The target is a carrier domain-containing protein from an Anaerolineae bacterium.

Target sequence: MPASPLLSLDDFCRLIANELQLDLGAVRPEARFVEDLLVDSIRMVDLLLRLEEMQITFPIEAMWDVKTVEDAYRAYMQGASAGGQAPAEARAG

Starting nanobody, numbered sequentially along the chain: QVQLVESGGGSVQAGGSLRLSCAASGRTSNIALVAWFRQAPGKERENVAVINIGNGNAYYAESVKGRFTISRDNAKNTVYLQMNSLKPEDTAVYYCAAIVRYPTGSGVPGFTTYWGQGTQVTVSS

In silico complex, binder last:
């Protein structure tokens, strides 16, 4: 694991539950945001903005394909794993 | 970078309508989403509508469903919020926000958010 503190799946589920004010027991890896947790797209955008405030890199393209909590975690892990260094684009040309 | 300018705010009687505009300029090709937020005095800012710029899909907070419509005109780089059946509780400063992709070293884009300065909407009974 990189030196940066990467969230475990359990910690990621706790983060989701806390930031969206959901029952922790309901925020399981297989839970669907819309169908199971009743989190609509408005609340998903709010979550993205909170992650940005926490300086958590999340691949924005994955937002539209994420259906379950574990889908979101895989997207988080891909962003964290692929971007284990600071953002490569220091400035646009 | 991206600059956003809101317009279309004003005062209206309850039951009336207003159309807000959010005009984007700068490097607009990487805008993924545009959202409208509002903030009434002494309250936290709340997200009321979101549009996916790529496919035009729109999403709404429960408090505005059926009354507000978000839309886009990609040729003008402008997003609109049509607000119908306005109520006094809709009184707020309305902000647009653009969620913009940026490249990372991984090929997996991150995002950053740009905000407009806001436009006042006042609904009197």
């Amino acid at each position: 694991m990189p030196a940066s503190p990467l969230l475990s799946l359990d910690d990621f589920c706790r983060l989701i539950a806390n930031e969206l004010q959901l029952d922790l027991g309901a925020v399981r890896p297989e839970a669907r945001f819309v169908e199971d947790l009743l989190v609509d797209s408005i609340r998903m955008v709010d979550l993205l903005l909170r992650l940005e405030e926490m300086q958590i890199t999340f691949p924005i393209e994955a937002m539209w394909d994420v259906k379950t909590v574990e889908d979101a975690y895989r997207a988080y892990m891909q962003g964290a794993s692929a971007g284990g260094q600071a953002p490569a684009e220091a400035r646009a040309g | 970078q991206v600059q956003l300018v809101e317009s279309g705010g004003g005062s209206v009687q309850a039951g009336g309508s207003l159309r807000l505009s959010c005009a984007a300029s700068g490097r607009t090709s990487n805008i993924a989403l545009v959202a409208w937020f509002r903030q009434a005095p002494g309250k936290e800012r709340e997200n009321v509508a979101v549009i996916n710029i790529g496919n035009g899909n729109a999403y709404y907070a429960e408090s505005v469903k059926g009354r507000f419509t978000i839309s886009r005109d990609n040729a003008k780089n402008t997003v609109y919020l049509q607000m119908n059946s306005l109520k006094p509780e809709d009184t707020a400063v309305y902000y647009c926000a653009a969620i913009v992709r940026y490249p990372t070293g991984s090929g997996v884009p991150g995002f950053t958010t740009y905000w407009g300065q806001g436009t006042q909407v006042t609904v009197s009974s």

All structures here are computed, and every verdict on binding comes from scoring a predicted interface, with nothing measured.

## Step 1: Y102N and G110Q

Two CDR3 substitutions, Y102N and G110Q, give a variant that is inferior to the starting sequence by the score. In the parent sequence, Tyr102 rests against target Pro87, while Gly110 only grazes target Phe58 and Ile60. The variant has no reliable predicted placement. Trading an aromatic ring for a small amide may cost the proline contact, and glutamine may suit its nonpolar neighbours poorly, but the two effects cannot be separated. Neither substitution is kept.

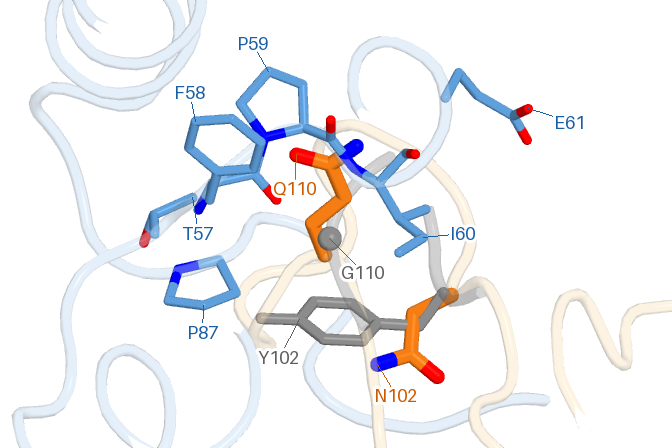
G110Q and Y102N, overlaid on the parent pose near target Thr57 to Glu61 and Pro87, with old side chains gray, new ones orange and target residues blue. Only one of the repeated predictions is pictured each time, with dashes for its possible hydrogen bonds; only those that persist from model to model count as bonds in the text.

## Step 2: V50T

V50T, in CDR2, is inferior by the score. Binder Val50 lies against target Ile42 and Val45, and with threonine the complex is no longer modelled with confidence. Threonine has nearly the shape of valine but swaps a methyl for a hydroxyl, so the likely cost is a polar group facing hydrocarbon side chains that cannot hydrogen bond to it. Valine stays.

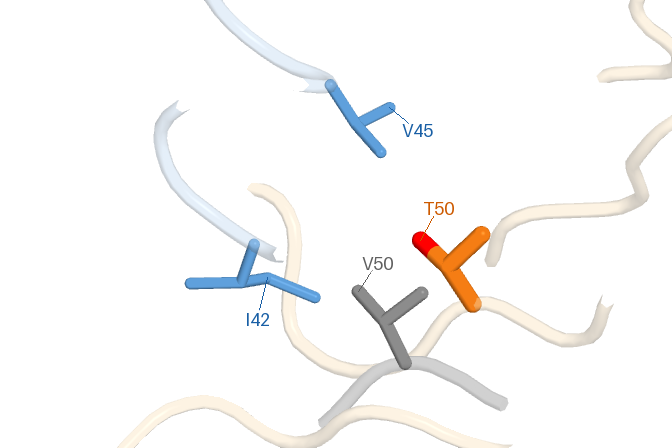
V50T beside target Ile42 and Val45.

## Step 3: L33F and T104R

Pairing L33F in CDR1 with T104R in CDR3 proves far inferior by the score. The parent's Leu33 sits against target Trp64, whereas Thr104 has no consistent contact. The variant's pose is uncertain. A rigid phenyl ring might not fit where leucine does, though the long, charged arginine could also be responsible. The parent sequence is unchanged.

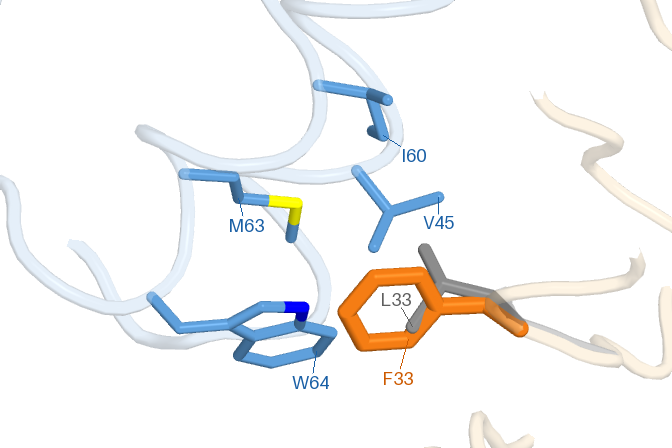
L33F, superimposed on the parent pose, with target Val45, Ile60, Met63 and Trp64.

## Step 4: R101K

By the score, the CDR3 substitution R101K is inferior to the parent sequence. Binder Arg101 leans on target Ile60 and Glu61 and forms a salt bridge with the glutamate. Lysine keeps the positive charge, yet only brushes Glu61. Charge alone therefore seems insufficient, and the reach and broad, flat guanidinium group of arginine may matter. Arginine is retained.

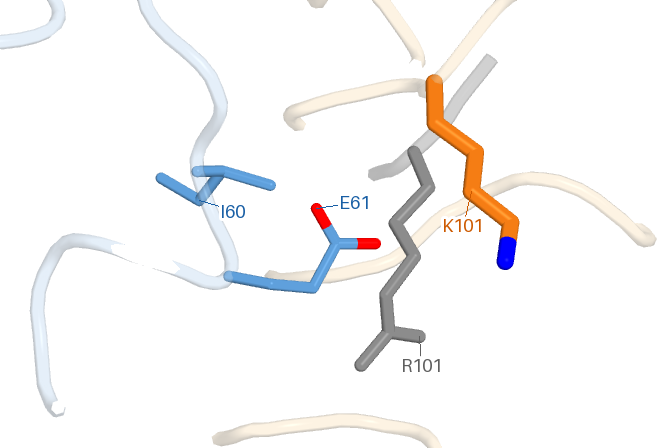
R101K next to target Ile60 and Glu61.

## Step 5: A58T and G110L

A58T in CDR2 and G110L in CDR3 together are superior by the score. Binder position 58 makes no lasting contact as either alanine or threonine. At 110, glycine's faint touch on target Phe58 and Ile60 gives way to leucine nestled against target Thr57, Phe58, Pro59 and Ala82. Neighbouring binder Phe111 also gains a backbone hydrogen bond to target Thr57.

Covering this largely nonpolar patch is a plausible source of the gain, although leucine is not tested alone. Both substitutions enter the parent sequence.

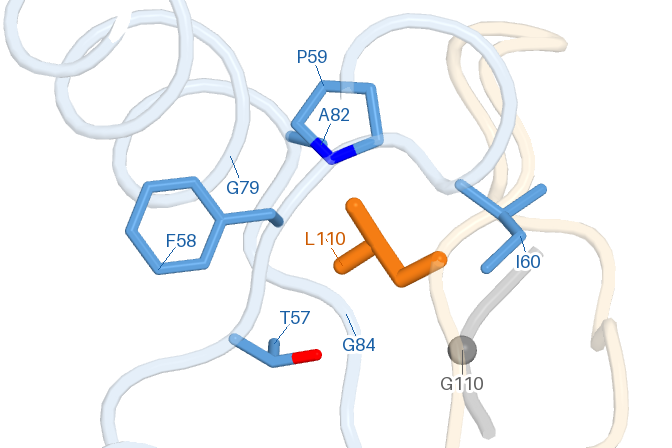
G110L among target Thr57, Phe58, Pro59, Ile60, Gly79, Ala82 and Gly84.

## Step 6: N30G and L33I

The CDR1 pair N30G and L33I comes out far inferior by the score. Asn30 has no regular partner on the target, while Leu33 now contacts target Met63 as well as Trp64. No dependable pose emerges for the variant. Isoleucine branches closer to the backbone than leucine and may fit these side chains less well; glycine may also loosen the loop. With step 3, this hints at a shape requirement at 33, but both tests include another substitution. The pair is discarded.

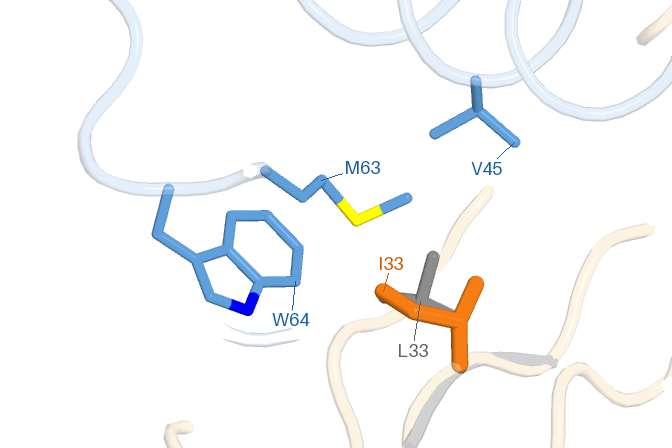
L33I, laid over the parent pose, near target Val45, Met63 and Trp64.

## Step 7: A32V and T113K

With A32V in CDR1 and T113K in CDR3, the design is far inferior by the score. Binder Ala32 just reaches target Ile60. Thr113 does much more, lying against target Leu49 and hydrogen bonding to Glu52 through both backbone and side chain. The variant cannot be placed confidently. Lysine complements glutamate in charge but probably cannot reproduce threonine's short-range hydroxyl geometry, and the bulkier valine may add crowding. Neither is carried forward.

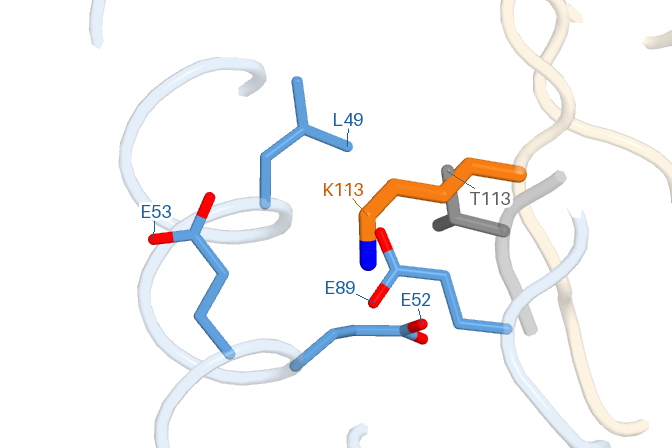
T113K with target Leu49, Glu52, Glu53 and Glu89.

## Step 8: Y102D

On its own, Y102D is far inferior by the score. In the current parent sequence, binder Tyr102 lies along target Gly84, Gln85, Ala86 and Pro87. With aspartate, the prediction does not settle on a trustworthy pose. A short carboxylate offers little surface to this stretch and is costly to shield from water, so the result suggests that the tyrosine ring is valuable. Tyrosine stays.

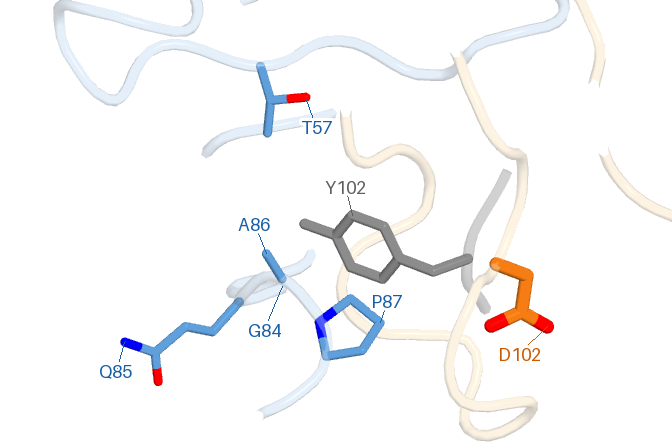
Y102D, overlaid on the parent pose, beside target Thr57 and Gly84 to Pro87.

## Step 9: I99P and S106Q

The score ranks the CDR3 combination of I99P and S106Q as far inferior. Binder Ile99 spans target Leu49 and Ile60, while Ser106 hardly meets target Ala82. The variant's placement is unreliable. Proline would shrink a hydrophobic contact and remove a backbone NH at the base of the loop, making it the likelier cause, though glutamine cannot be excluded. Both are dropped.

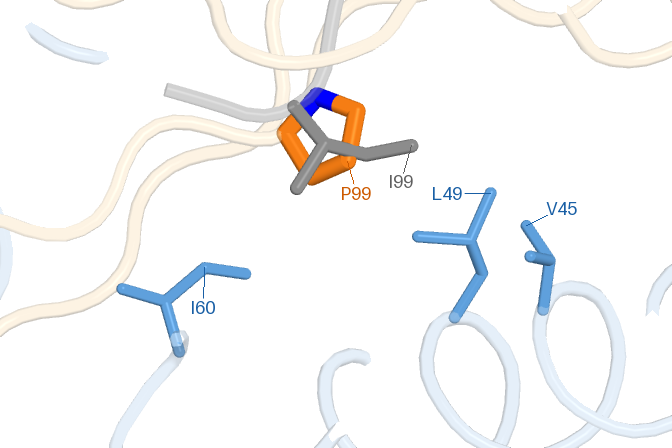
I99P, superimposed on the parent pose, with target Val45, Leu49 and Ile60.

## Step 10: Y102D and L110G

Y102D returns alongside the reversion L110G, and the result is far inferior by the score. The pair removes the tyrosine lying along target Gly84 to Pro87 and the leucine covering target Thr57 to Pro59 and Ala82, and no convincing pose remains. Because Y102D alone already causes a large drop, this says little about the separate worth of Leu110. The parent sequence keeps both residues.

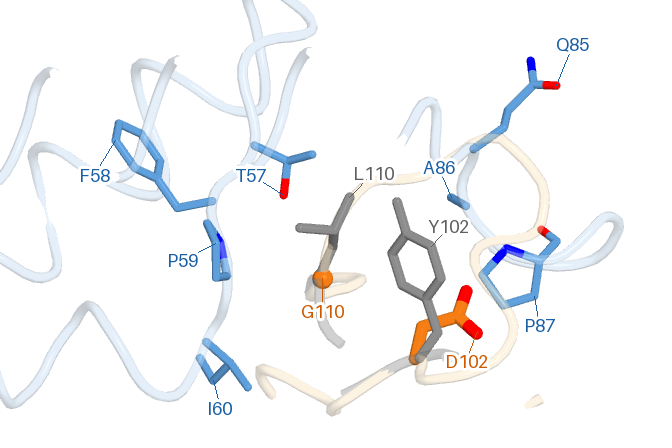
L110G and Y102D, laid over the parent pose, near target Thr57 to Ile60 and Gln85 to Pro87.

## Step 11: T104Y and Y114L

T104Y and Y114L, both in CDR3, yield a design far inferior by the score. In this parent, Thr104 touches target Ala82 and Gly84, and Tyr114 touches target Ala90. The variant is not docked with any certainty. Tyrosine may be too large for the spot that threonine occupies, as arginine may be in step 3, but neither substitution at 104 is tested alone. The pair is set aside.

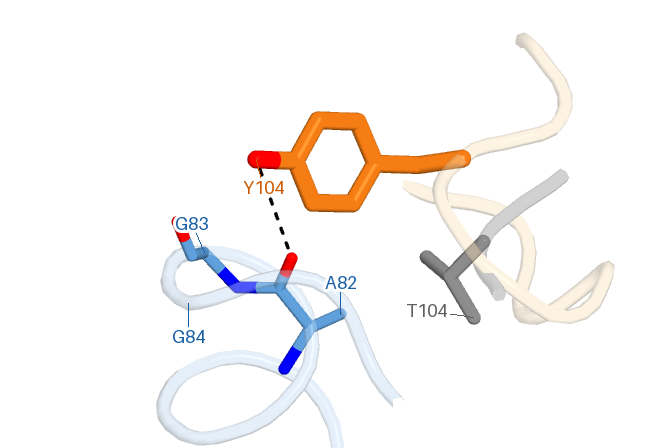
T104Y next to target Ala82, Gly83 and Gly84.

## Step 12: P103A and P109Y

Replacing two CDR3 prolines, through P103A and P109Y, is superior by the score. Binder position 103 has no steady contact before or after. Pro109 only skims target Phe58, Pro59 and Ile60, whereas Tyr109 forms a backbone-to-backbone hydrogen bond with Ile60. Binder Val108 also gains contact with target Ala82, while Tyr114 loses its contact with target Ala90.

Proline has no amide hydrogen and restricts the backbone, so the gain may owe more to removing it than to adding an aromatic ring. A contribution from Ala103 remains possible. Both substitutions join the parent sequence.

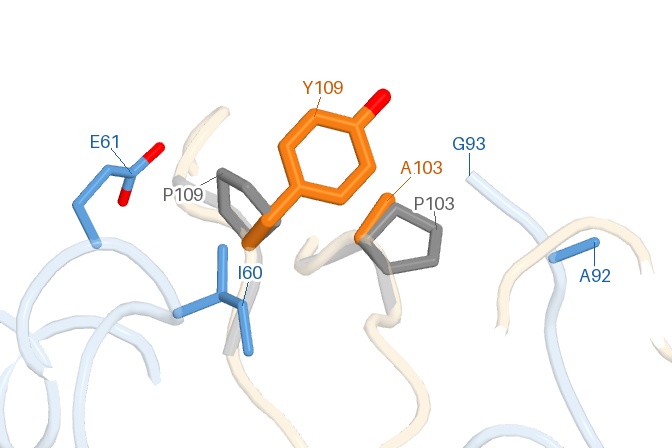
P109Y and P103A with target Ile60, Glu61, Ala92 and Gly93.

## Step 13: Y102L and Y114T

The CDR3 substitutions Y102L and Y114T leave the design inferior by the score. Tyr102's contact with target Pro87 and Tyr114's faint one with target Glu89 both disappear. Elsewhere, binder Leu33 trades target Met63 for Val45, Ile99 gains target Leu48, and Phe111 gains target Thr57, evidently without making up the difference. Leucine's failure to hold Pro87 suggests that position 102 needs a ring as well as hydrophobicity, although Y114T may share the cost. Both tyrosines remain.

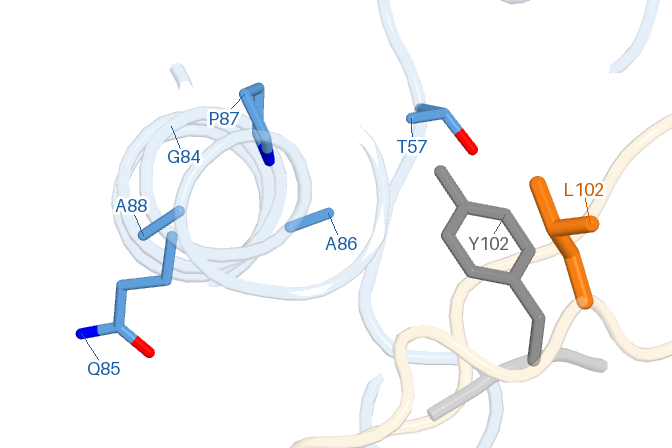
Y102L beside target Thr57 and Gly84 to Ala88.

## Step 14: S106L

S106L, in CDR3, ranks as inferior by the score. Binder Ser106 scarcely touches target Ala82, and leucine makes fuller contact with it. The contacts therefore do not explain the drop. Serine may suit the loop's shape or exposure to water better, and added contact evidently need not improve a prediction. Serine is kept.

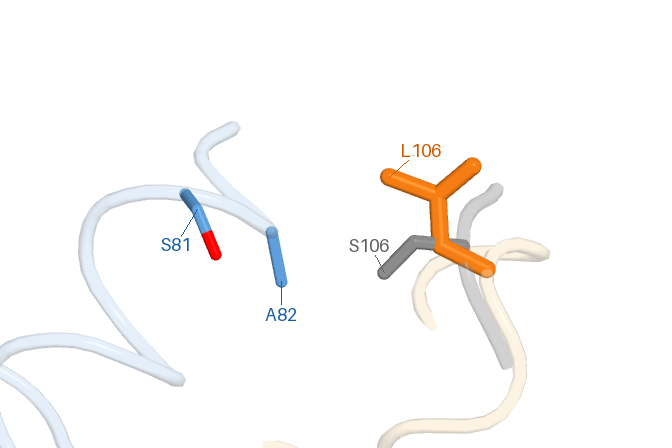
S106L near target Ser81 and Ala82.

## Step 15: N55D

The CDR2 substitution N55D is superior by the score. Neither asparagine nor aspartate holds a contact with the target, and the only contact change is that binder Leu110 loses target Thr57. This does not account for the gain, which could reflect an indirect effect on the loop. Asp55 becomes part of the parent sequence.

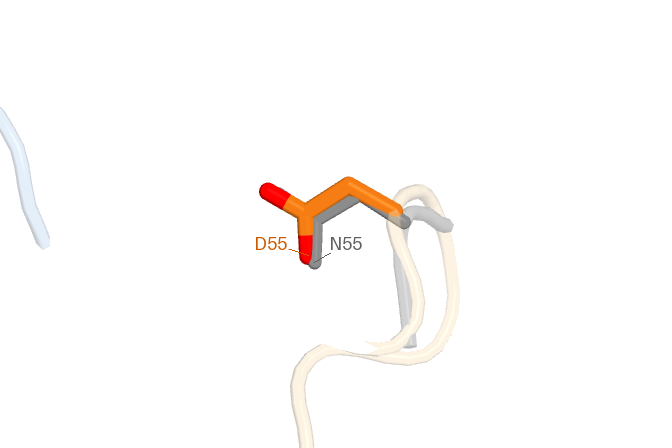
N55D, with no target residue close enough to be drawn.

## Step 16: R101L

Measured by the score of its predicted interface, R101L is far inferior. In this parent, binder Arg101 contacts target Ile60 without the earlier salt bridge, and leucine keeps that contact. However, binder Ala32 loses target Ile60 and Val108 loses target Gln78. Since lysine also falls short here, arginine may help position the surrounding loops, though the contacts only partly explain so large a drop. Arginine stays.

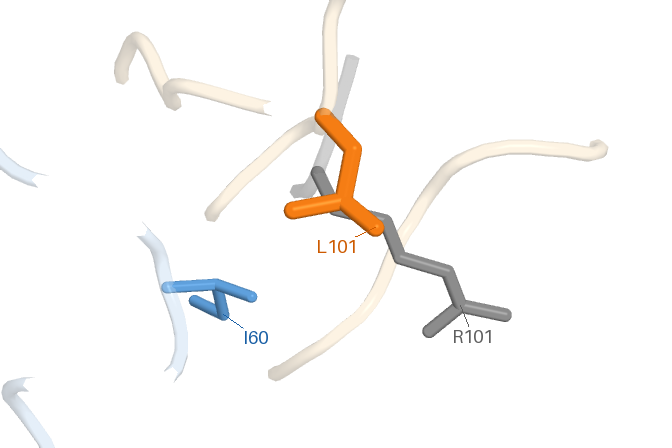
R101L next to target Ile60.

## The resulting design

The best design is the one from step 15, carrying N55D, A58T, P103A, P109Y and G110L. It is far superior to the start by the score, and its interface is predicted with confidence.

Final sequence: QVQLVESGGGSVQAGGSLRLSCAASGRTSNIALVAWFRQAPGKERENVAVINIGDGNTYYAESVKGRFTISRDNAKNTVYLQMNSLKPEDTAVYYCAAIVRYATGSGVYLFTTYWGQGTQVTVSS

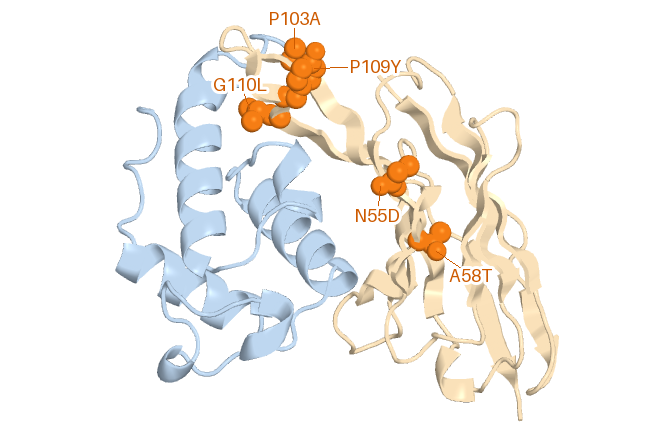
The whole final complex, with the target pale blue, the binder pale orange and side chains that differ from the start as orange spheres.

## What this target wants

The predictions favor hydrophobic cover for the target's helical surface. Binder Val50 meets target Ile42 and Val45, Leu33 meets Met63 and Trp64, and Ile99 joins framework Phe37 and Trp115 around target Leu49. Binder Phe111 contacts target Leu48, Phe58, Ile60 and Met63.

Polar groups border this core. Binder Thr112 and Thr113 hydrogen bond to target Glu52, and Asn47 to the backbone of target Ile42. Framework Glu44 and Arg45 form salt bridges with target Arg50 and Glu53, respectively. Of these binder positions, only 113 is varied.

In CDR3, the predictions favor arginine at 101, tyrosine at 102 against target Pro87, a non-proline residue at 109 that can pair with the backbone of target Ile60, and leucine at 110 against target Pro59. The last two preferences come from paired substitutions.

The clearest things to avoid are threonine at 50, lysine or leucine at 101, aspartate at 102 and leucine at 106. On weaker, paired evidence, the predictions also disfavor reshaping Leu33, proline at 99, bulk at 104 and lysine at 113.